Engineer: The target is a bacterial acyl carrier protein, with this sequence: MTNSQDIAQRVRQVLAQQARLSHDALTLDDTADLYQAGMTSHASVNVMLALEAEFDVEFPDHMLTRAVFASISAITAAVARLTDA

The starting antibody Fv, numbered sequentially along each chain, is: VH: EVQLVQSGAEVKKPGASVKVSCKASGYTFTDYNLHWVRQAPGQGLEWIGGIFPFFGKIKYRQKFQGRVTMTADTSTSTVYMELSSLRSEDTAVYYCAREVFYITDTTSYAYFDVWGQGTLVTVSS VL: DVQVTQSPSSLSASVGDRVTITCRSSQSLDSSNGGNFLSWYLHKPGKAPQLLIYEVSNRASGVPDRFSGSGSGTDFTLTISSLQPEDFATYYCMQLKDNIYTFGQGTKVEIK

In silico complex, binder last:
Amino acid sequence: MTNSQDIAQRVRQVLAQQARLSHDALTLDDTADLYQAGMTSHASVNVMLALEAEFDVEFPDHMLTRAVFASISAITAAVARLTDA
Amino acid sequence: EVQLVQSGAEVKKPGASVKVSCKASGYTFTDYNLHWVRQAPGQGLEWIGGIFPFFGKIKYRQKFQGRVTMTADTSTSTVYMELSSLRSEDTAVYYCAREVFYITDTTSYAYFDVWGQGTLVTVSS
Amino acid sequence: DVQVTQSPSSLSASVGDRVTITCRSSQSLDSSNGGNFLSWYLHKPGKAPQLLIYEVSNRASGVPDRFSGSGSGTDFTLTISSLQPEDFATYYCMQLKDNIYTFGQGTKVEIK
């Protein structure tokens, strides 16, 4: 039940540490475009690596796209798929 | 009108190298991944590898590791595949293809939606 | 690593026939952890391959409804409910698993 909410909150924590956003990641709208909020393509690589460490996953090659890392909701969907049994 | 336009046919001798180009148009180049697939005469399709431009990643099928080099030039929206130490069994039509990936909380897809016209590479002595 | 086998390798059929092609993977494609994706392609000599079906059963844009896909686990099927003259071609399934893209060996559909 709270698994998706837990994932999204942990995603927000990673973004707060890594994404260099101009907005507070803990309060940013889940659908807001992270690149418009200040995340560079270089920062998105660091975000990806931090997410892999946080959730103990490896992003498959086909998920390595701008769209997957463009919002909290997109990242949460991807992580949920990678952690879902 | 997404298009992938490939360079023309090549004839090579065994031991040489070939470099095939694939120019993308009609979309934002770095938003999609590109792949190379070949078909030898009388054979099926064989995946060679892919380029993932947004993250700067490249993946090769193990069979081709050490002989294939794939590169991308974002300023021209062009992908290149170079295959070295050519053998007669490398005679094939080489295709580039665009990968679409889509994900929501309920659905995800990955497939090759647009293909280049193909480049015939002939390796003969 | 993953083997993908199509059956039959070839078949002969008439316009109007129902055709069934199977695709079998050596490993299960049912995965929620990044996806084991199966798609079907049509390929005619001198032409680029064309996407027909993605994620097992979804028709690509512009693909006629006589094409359908089904299956799960290791076994997948492409069905053409009533063959048309433009359907004589070679059909390939493709699996994505563990970052590797694997095509079946192809099924050639020929006019009887």

Analyst: All structures and binding effects here are computed predictions, not laboratory measurements.

Engineer: Would the heavy F52D mutant, edited in CDR-H2, outcompete the starting design for the target?

Analyst: No, it is predicted to lose by a wide margin. Heavy Phe52 rests against target Asp61, and with aspartate there the complex has no reliable modelled arrangement. Putting one negative charge beside another is a likely cause. The starting design remains the parent.

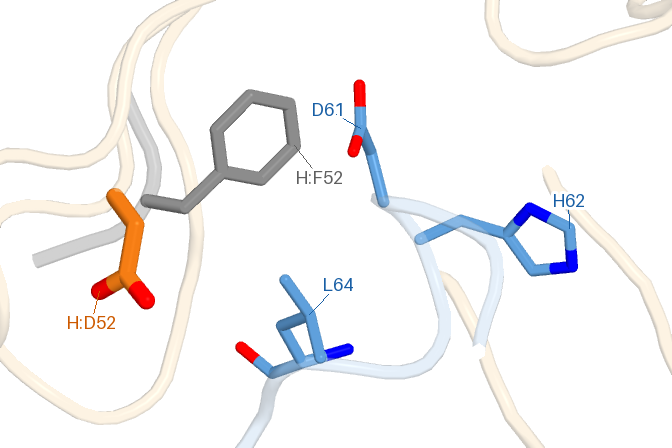
Heavy F52D is overlaid on the parent's pose, with the old side chain gray, the new one orange, and target Asp61, His62 and Leu64 blue. These views use one predicted model apiece and draw its polar contacts as dashes; only those that persist from model to model count as bonds in the text.

Engineer: With heavy I103L, in CDR-H3, does the binder become less sticky toward the target?

Analyst: No, it is predicted to become stickier. Heavy Ile103 lies against target Ala78 and Arg81; leucine keeps both and also reaches Ala77. Leucine branches farther from the backbone, which may fit this helix surface better. This mutant becomes the parent.

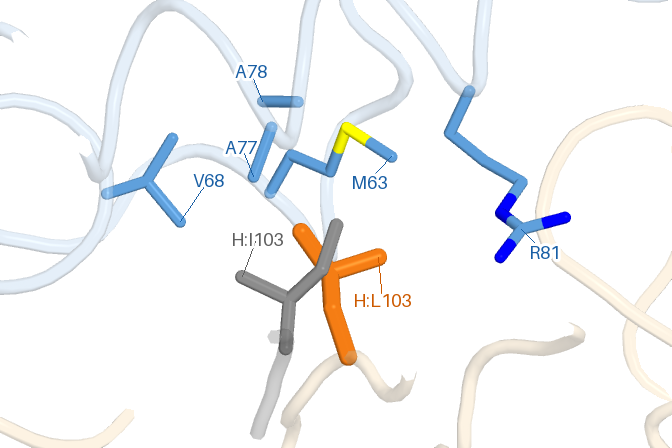
Heavy I103L is shown with target Ala77, Ala78 and Arg81.

Engineer: If heavy L103K were adopted at that same position, would it be worth keeping for binding?

Analyst: No, predicted binding declines sharply. Leucine covers target Ala77, Ala78 and Arg81, whereas the lysine mutant cannot be placed with confidence. A positive charge probably suits neither the nonpolar alanines nor the positive arginine. Leucine stays.

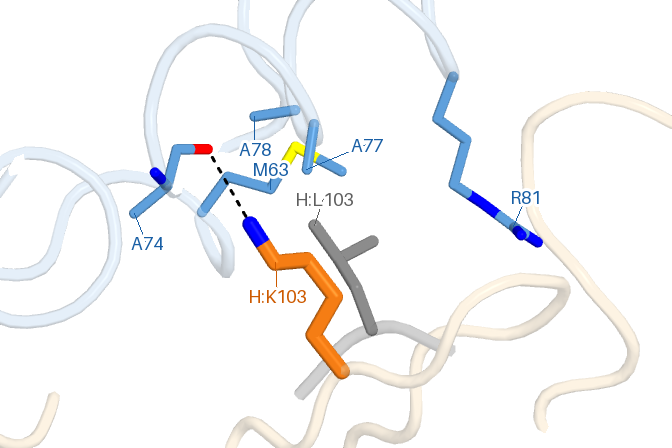
Heavy L103K is shown with target Ala74, Ala77, Ala78 and Arg81.

Engineer: Is binding lost with heavy D31Q, in CDR-H1?

Analyst: Yes, modelled binding declines. Heavy Asp31 only grazes target Thr65 and Arg66, while glutamine settles against Arg66. That closer contact may not repay the loss of a negative charge near the arginine, since opposite charges attract even without touching. The parent keeps aspartate.

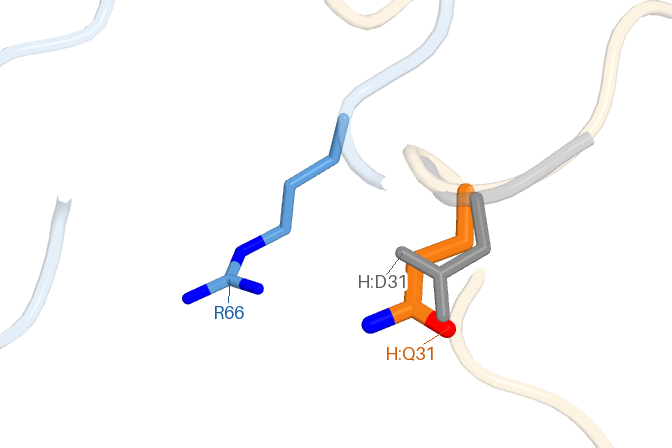
Heavy D31Q is shown beside target Arg66.

Engineer: Does light F37T, in CDR-L1, weaken the interaction with the target?

Analyst: Yes, it is predicted to weaken it. Light Phe37 leans on target His62, but threonine makes no consistent contact with the target. It seems too short to reach the histidine ring, and the edit is dropped.

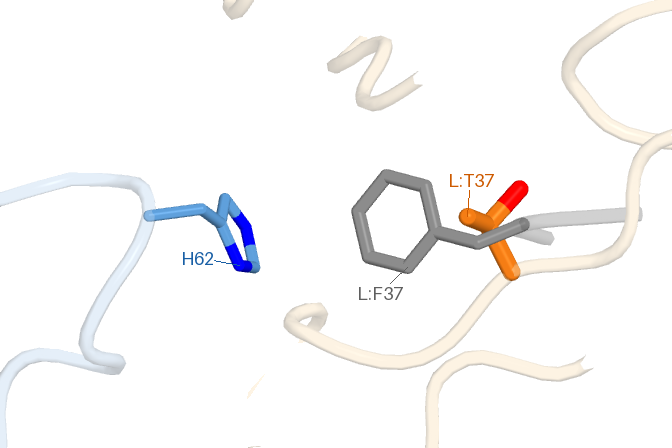
Light F37T is shown with target His62.

Engineer: Would the heavy F101L mutant, edited in CDR-H3, outcompete the parent?

Analyst: No, it is expected to lose heavily. Heavy Phe101 touches target His62, Met63 and Val68. Leucine retains only His62, and the binder shifts on the target. Hydrophobicity alone appears insufficient here, and the broad ring may help set the binder's position. Phenylalanine stays.

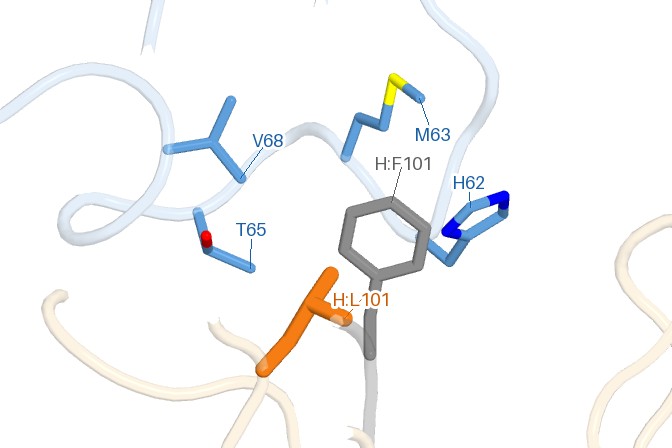
Heavy F101L is shown with target His62, Met63 and Val68.

Engineer: With heavy F52L, does the binder become less sticky?

Analyst: No, the prediction makes it stickier. Like phenylalanine, heavy Leu52 contacts target Asp61, but it also meets Leu64. The branched side chain plausibly adds hydrophobic packing without the charge that aspartate brings to this spot. The edit joins heavy I103L in the parent.

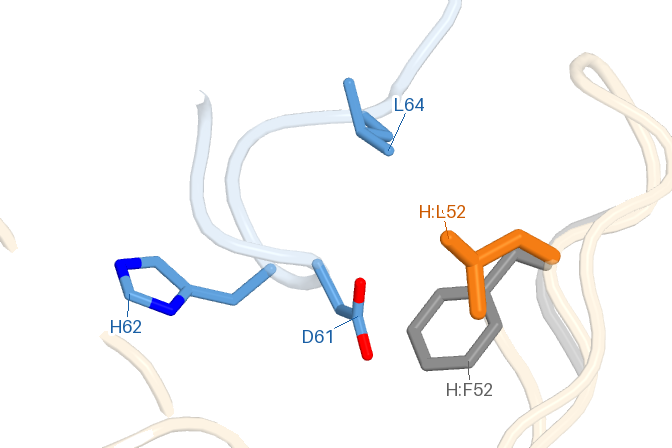
Heavy F52L is shown with target Asp61, His62 and Leu64.

Engineer: If heavy F54D were adopted in CDR-H2, would it be worth keeping?

Analyst: No, computed binding falls steeply. Heavy Phe54 nestles against target Tyr35, Ser41 and Arg66, and the aspartate mutant finds no dependable placement. Any attraction to the arginine apparently cannot replace the ring's packing surface.

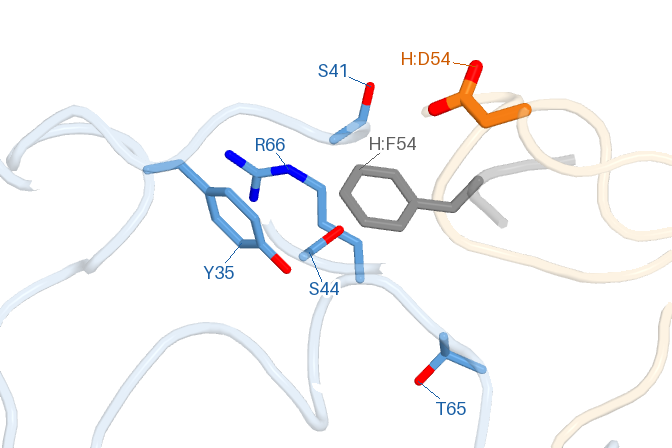
Heavy F54D is overlaid on the parent's pose near target Tyr35, Ser41 and Arg66.

Engineer: Is binding lost with heavy F54Y?

Analyst: Yes, predicted binding declines greatly. Tyrosine keeps the contacts with target Tyr35, Ser41 and Arg66, and adds packing and a hydrogen bond with Ser44. Heavy Asp31 also gains a salt bridge to target Arg66. These contacts do not explain the decline. The parent retains heavy Phe54.

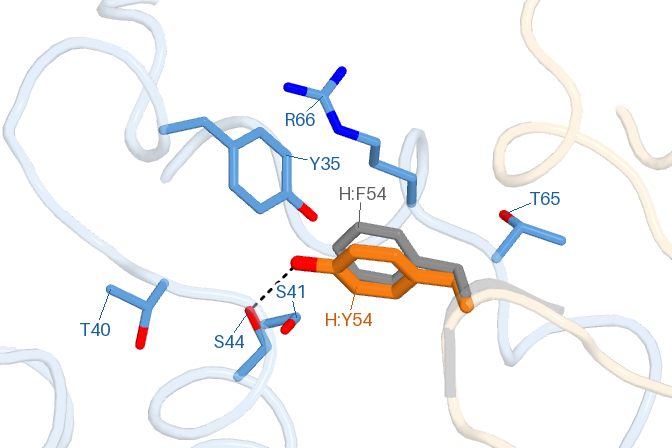
Heavy F54Y is shown with target Tyr35, Ser41, Ser44 and Arg66.

Engineer: Does light N99Q, in CDR-L3, weaken the interaction?

Analyst: Yes, the modelled interaction is much weaker. Light Asn99 sits against target Asp61 and hydrogen-bonds to its backbone. Glutamine keeps that bond, but its packing moves to target Pro60. The longer side chain may fit less well, though this hardly accounts for so large a drop. Asparagine stays.

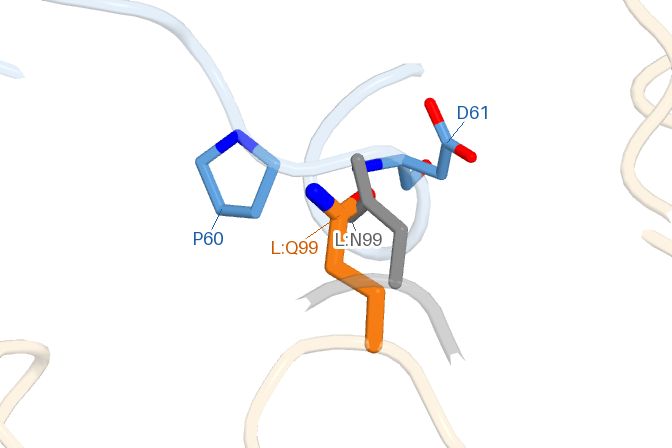
Light N99Q is shown with target Pro60 and Asp61.

Engineer: Would the heavy F55R mutant, edited in CDR-H2, outcompete the parent?

Analyst: No, it is predicted to fall far behind. Heavy Phe55 occupies a largely hydrophobic patch formed by target Val45, Met48, Leu64, Thr65 and Phe69. With arginine, no trustworthy bound structure emerges. Burying a charge there is probably costly, and the parent is unchanged.

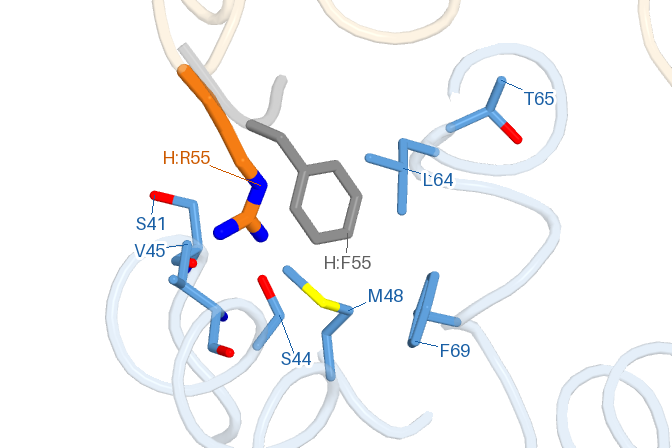
Heavy F55R is overlaid on the parent's pose among target Val45, Met48, Leu64, Thr65 and Phe69.

Engineer: With light N99D, does the binder become less sticky?

Analyst: Yes, it is expected to be less sticky. Aspartate preserves asparagine's contacts with target Asp61, touches Pro60, and hydrogen-bonds to the backbone and side chain of His62. Heavy Lys57 also gains packing against target Asp61. However, the new carboxylate lies close to that same acidic residue, and repulsion may outweigh the additions. The edit is set aside.

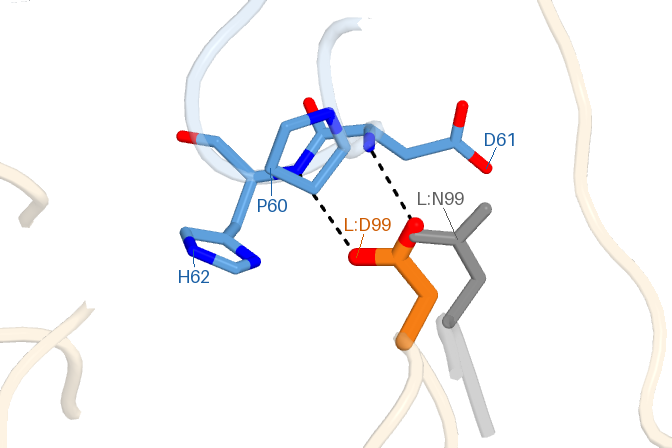
Light N99D is shown with target Pro60, Asp61 and His62.

Engineer: If heavy F55W were adopted, would it be worth keeping?

Analyst: No, predicted binding declines. Tryptophan covers the same patch as phenylalanine and extends to target Ser44. Meanwhile, heavy Phe54 loses contact with target Ser41, and heavy Glu99 with target His62. The bulkier ring may fit only by unsettling other parts of the interface.

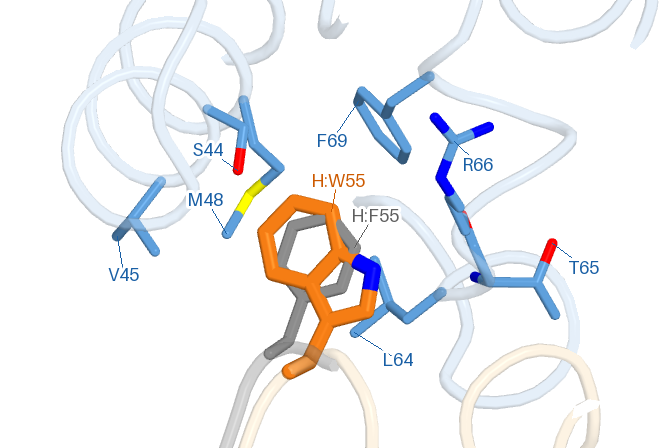
Heavy F55W is shown with target Ser44, Val45, Met48, Leu64 and Phe69.

Engineer: Is binding lost with light L96H, in CDR-L3?

Analyst: Yes, computed binding drops a great deal. Light Leu96 presses against target His62, while the histidine mutant has no convincing position on the target. A rigid, polar ring may be a poor substitute for that nonpolar contact. Leucine stays.

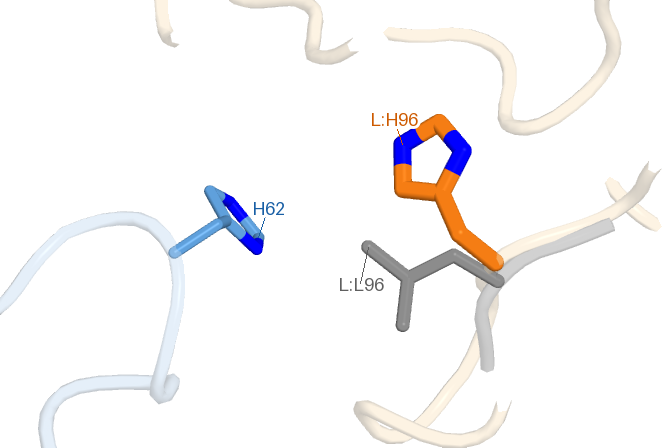
Light L96H is shown beside target His62.

Engineer: Does light L96Q weaken the interaction?

Analyst: Yes, it weakens in the prediction. Glutamine only brushes target His62, where leucine makes steady contact, although light Asn99 gains a hydrogen bond to target Asp61. Both polar replacements fare worse, suggesting that this position needs a nonpolar surface. The parent keeps light Leu96.

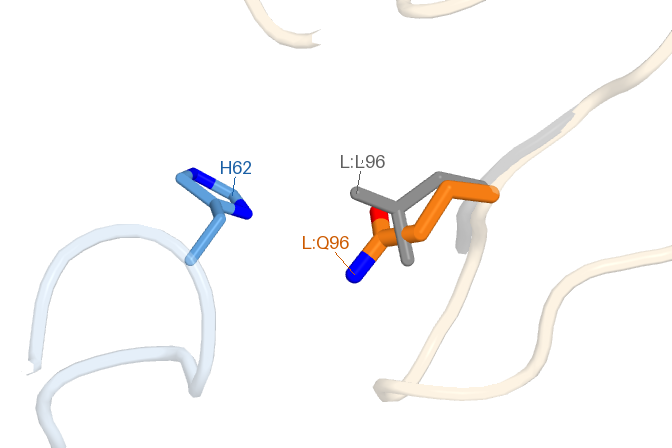
Light L96Q is shown with target His62.

Engineer: Would the light F37Y mutant outcompete the parent?

Analyst: Yes, it is predicted to. Tyrosine preserves phenylalanine's packing against target His62 and adds a hydrogen bond to it. The ring probably supplies the reach that threonine lacks, bringing a hydroxyl within bonding distance. This edit is carried forward.

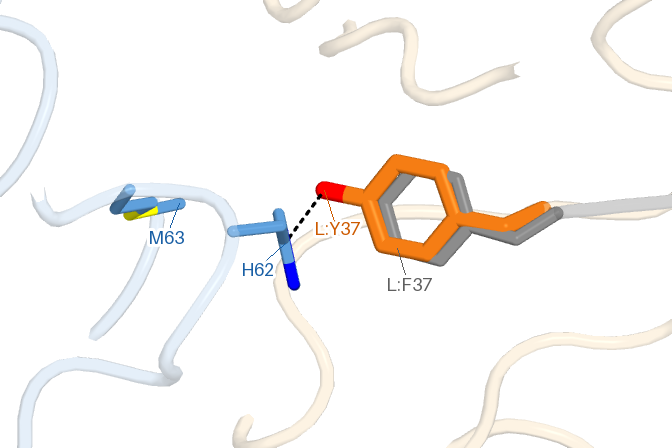
Light F37Y is shown with target His62 and Met63.

Engineer: Which design is best overall?

Analyst: The one with heavy F52L+I103L and light F37Y. It is predicted to bind far better than the starting design, and its interface is modelled with confidence. Its sequence is: VH: EVQLVQSGAEVKKPGASVKVSCKASGYTFTDYNLHWVRQAPGQGLEWIGGILPFFGKIKYRQKFQGRVTMTADTSTSTVYMELSSLRSEDTAVYYCAREVFYLTDTTSYAYFDVWGQGTLVTVSS VL: DVQVTQSPSSLSASVGDRVTITCRSSQSLDSSNGGNYLSWYLHKPGKAPQLLIYEVSNRASGVPDRFSGSGSGTDFTLTISSLQPEDFATYYCMQLKDNIYTFGQGTKVEIK

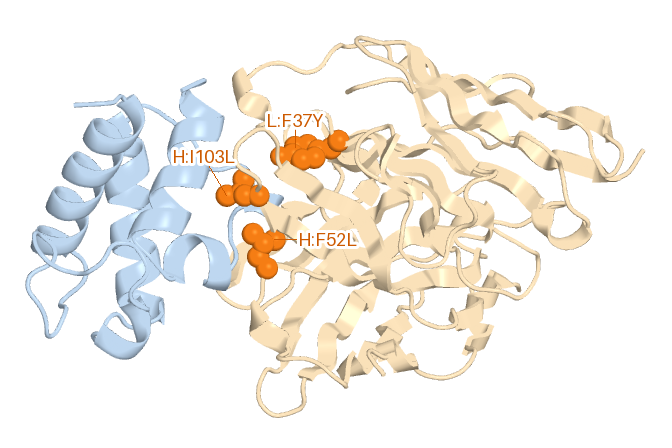
The final complex shows the target in pale blue and the binder in pale orange, with the side chains from heavy F52L+I103L and light F37Y as orange spheres.

Engineer: What does this target want from a binder?

Analyst: The predictions favor phenylalanine at heavy 54, against target Tyr35, Ser41 and Arg66; at heavy 55, in the hydrophobic patch around target Met48 and Phe69; and at heavy 101, across target His62, Met63 and Val68. They favor leucine at heavy 52, reaching target Leu64, and at heavy 103, over target Ala77 and Ala78.

Around target His62, they favor nonpolar light Leu96 and a ring that can also hydrogen-bond, light Tyr37. Target Asp61 is met by the short, neutral amide of light Asn99 and a salt bridge from heavy Lys57, while the backbone of heavy Thr104 through Thr107 hydrogen-bonds to target Arg81. No mutant tests that salt bridge or those backbone bonds.

The predictions disfavor charges at the nonpolar packing positions, acids beside target Asp61, polar replacements for light Leu96, smaller side chains at heavy 101 or light 37, and neutralizing heavy Asp31. They also disfavor enlarging heavy Phe54, heavy Phe55 or light Asn99, where even a close chemical relative that makes new contacts lowers predicted binding.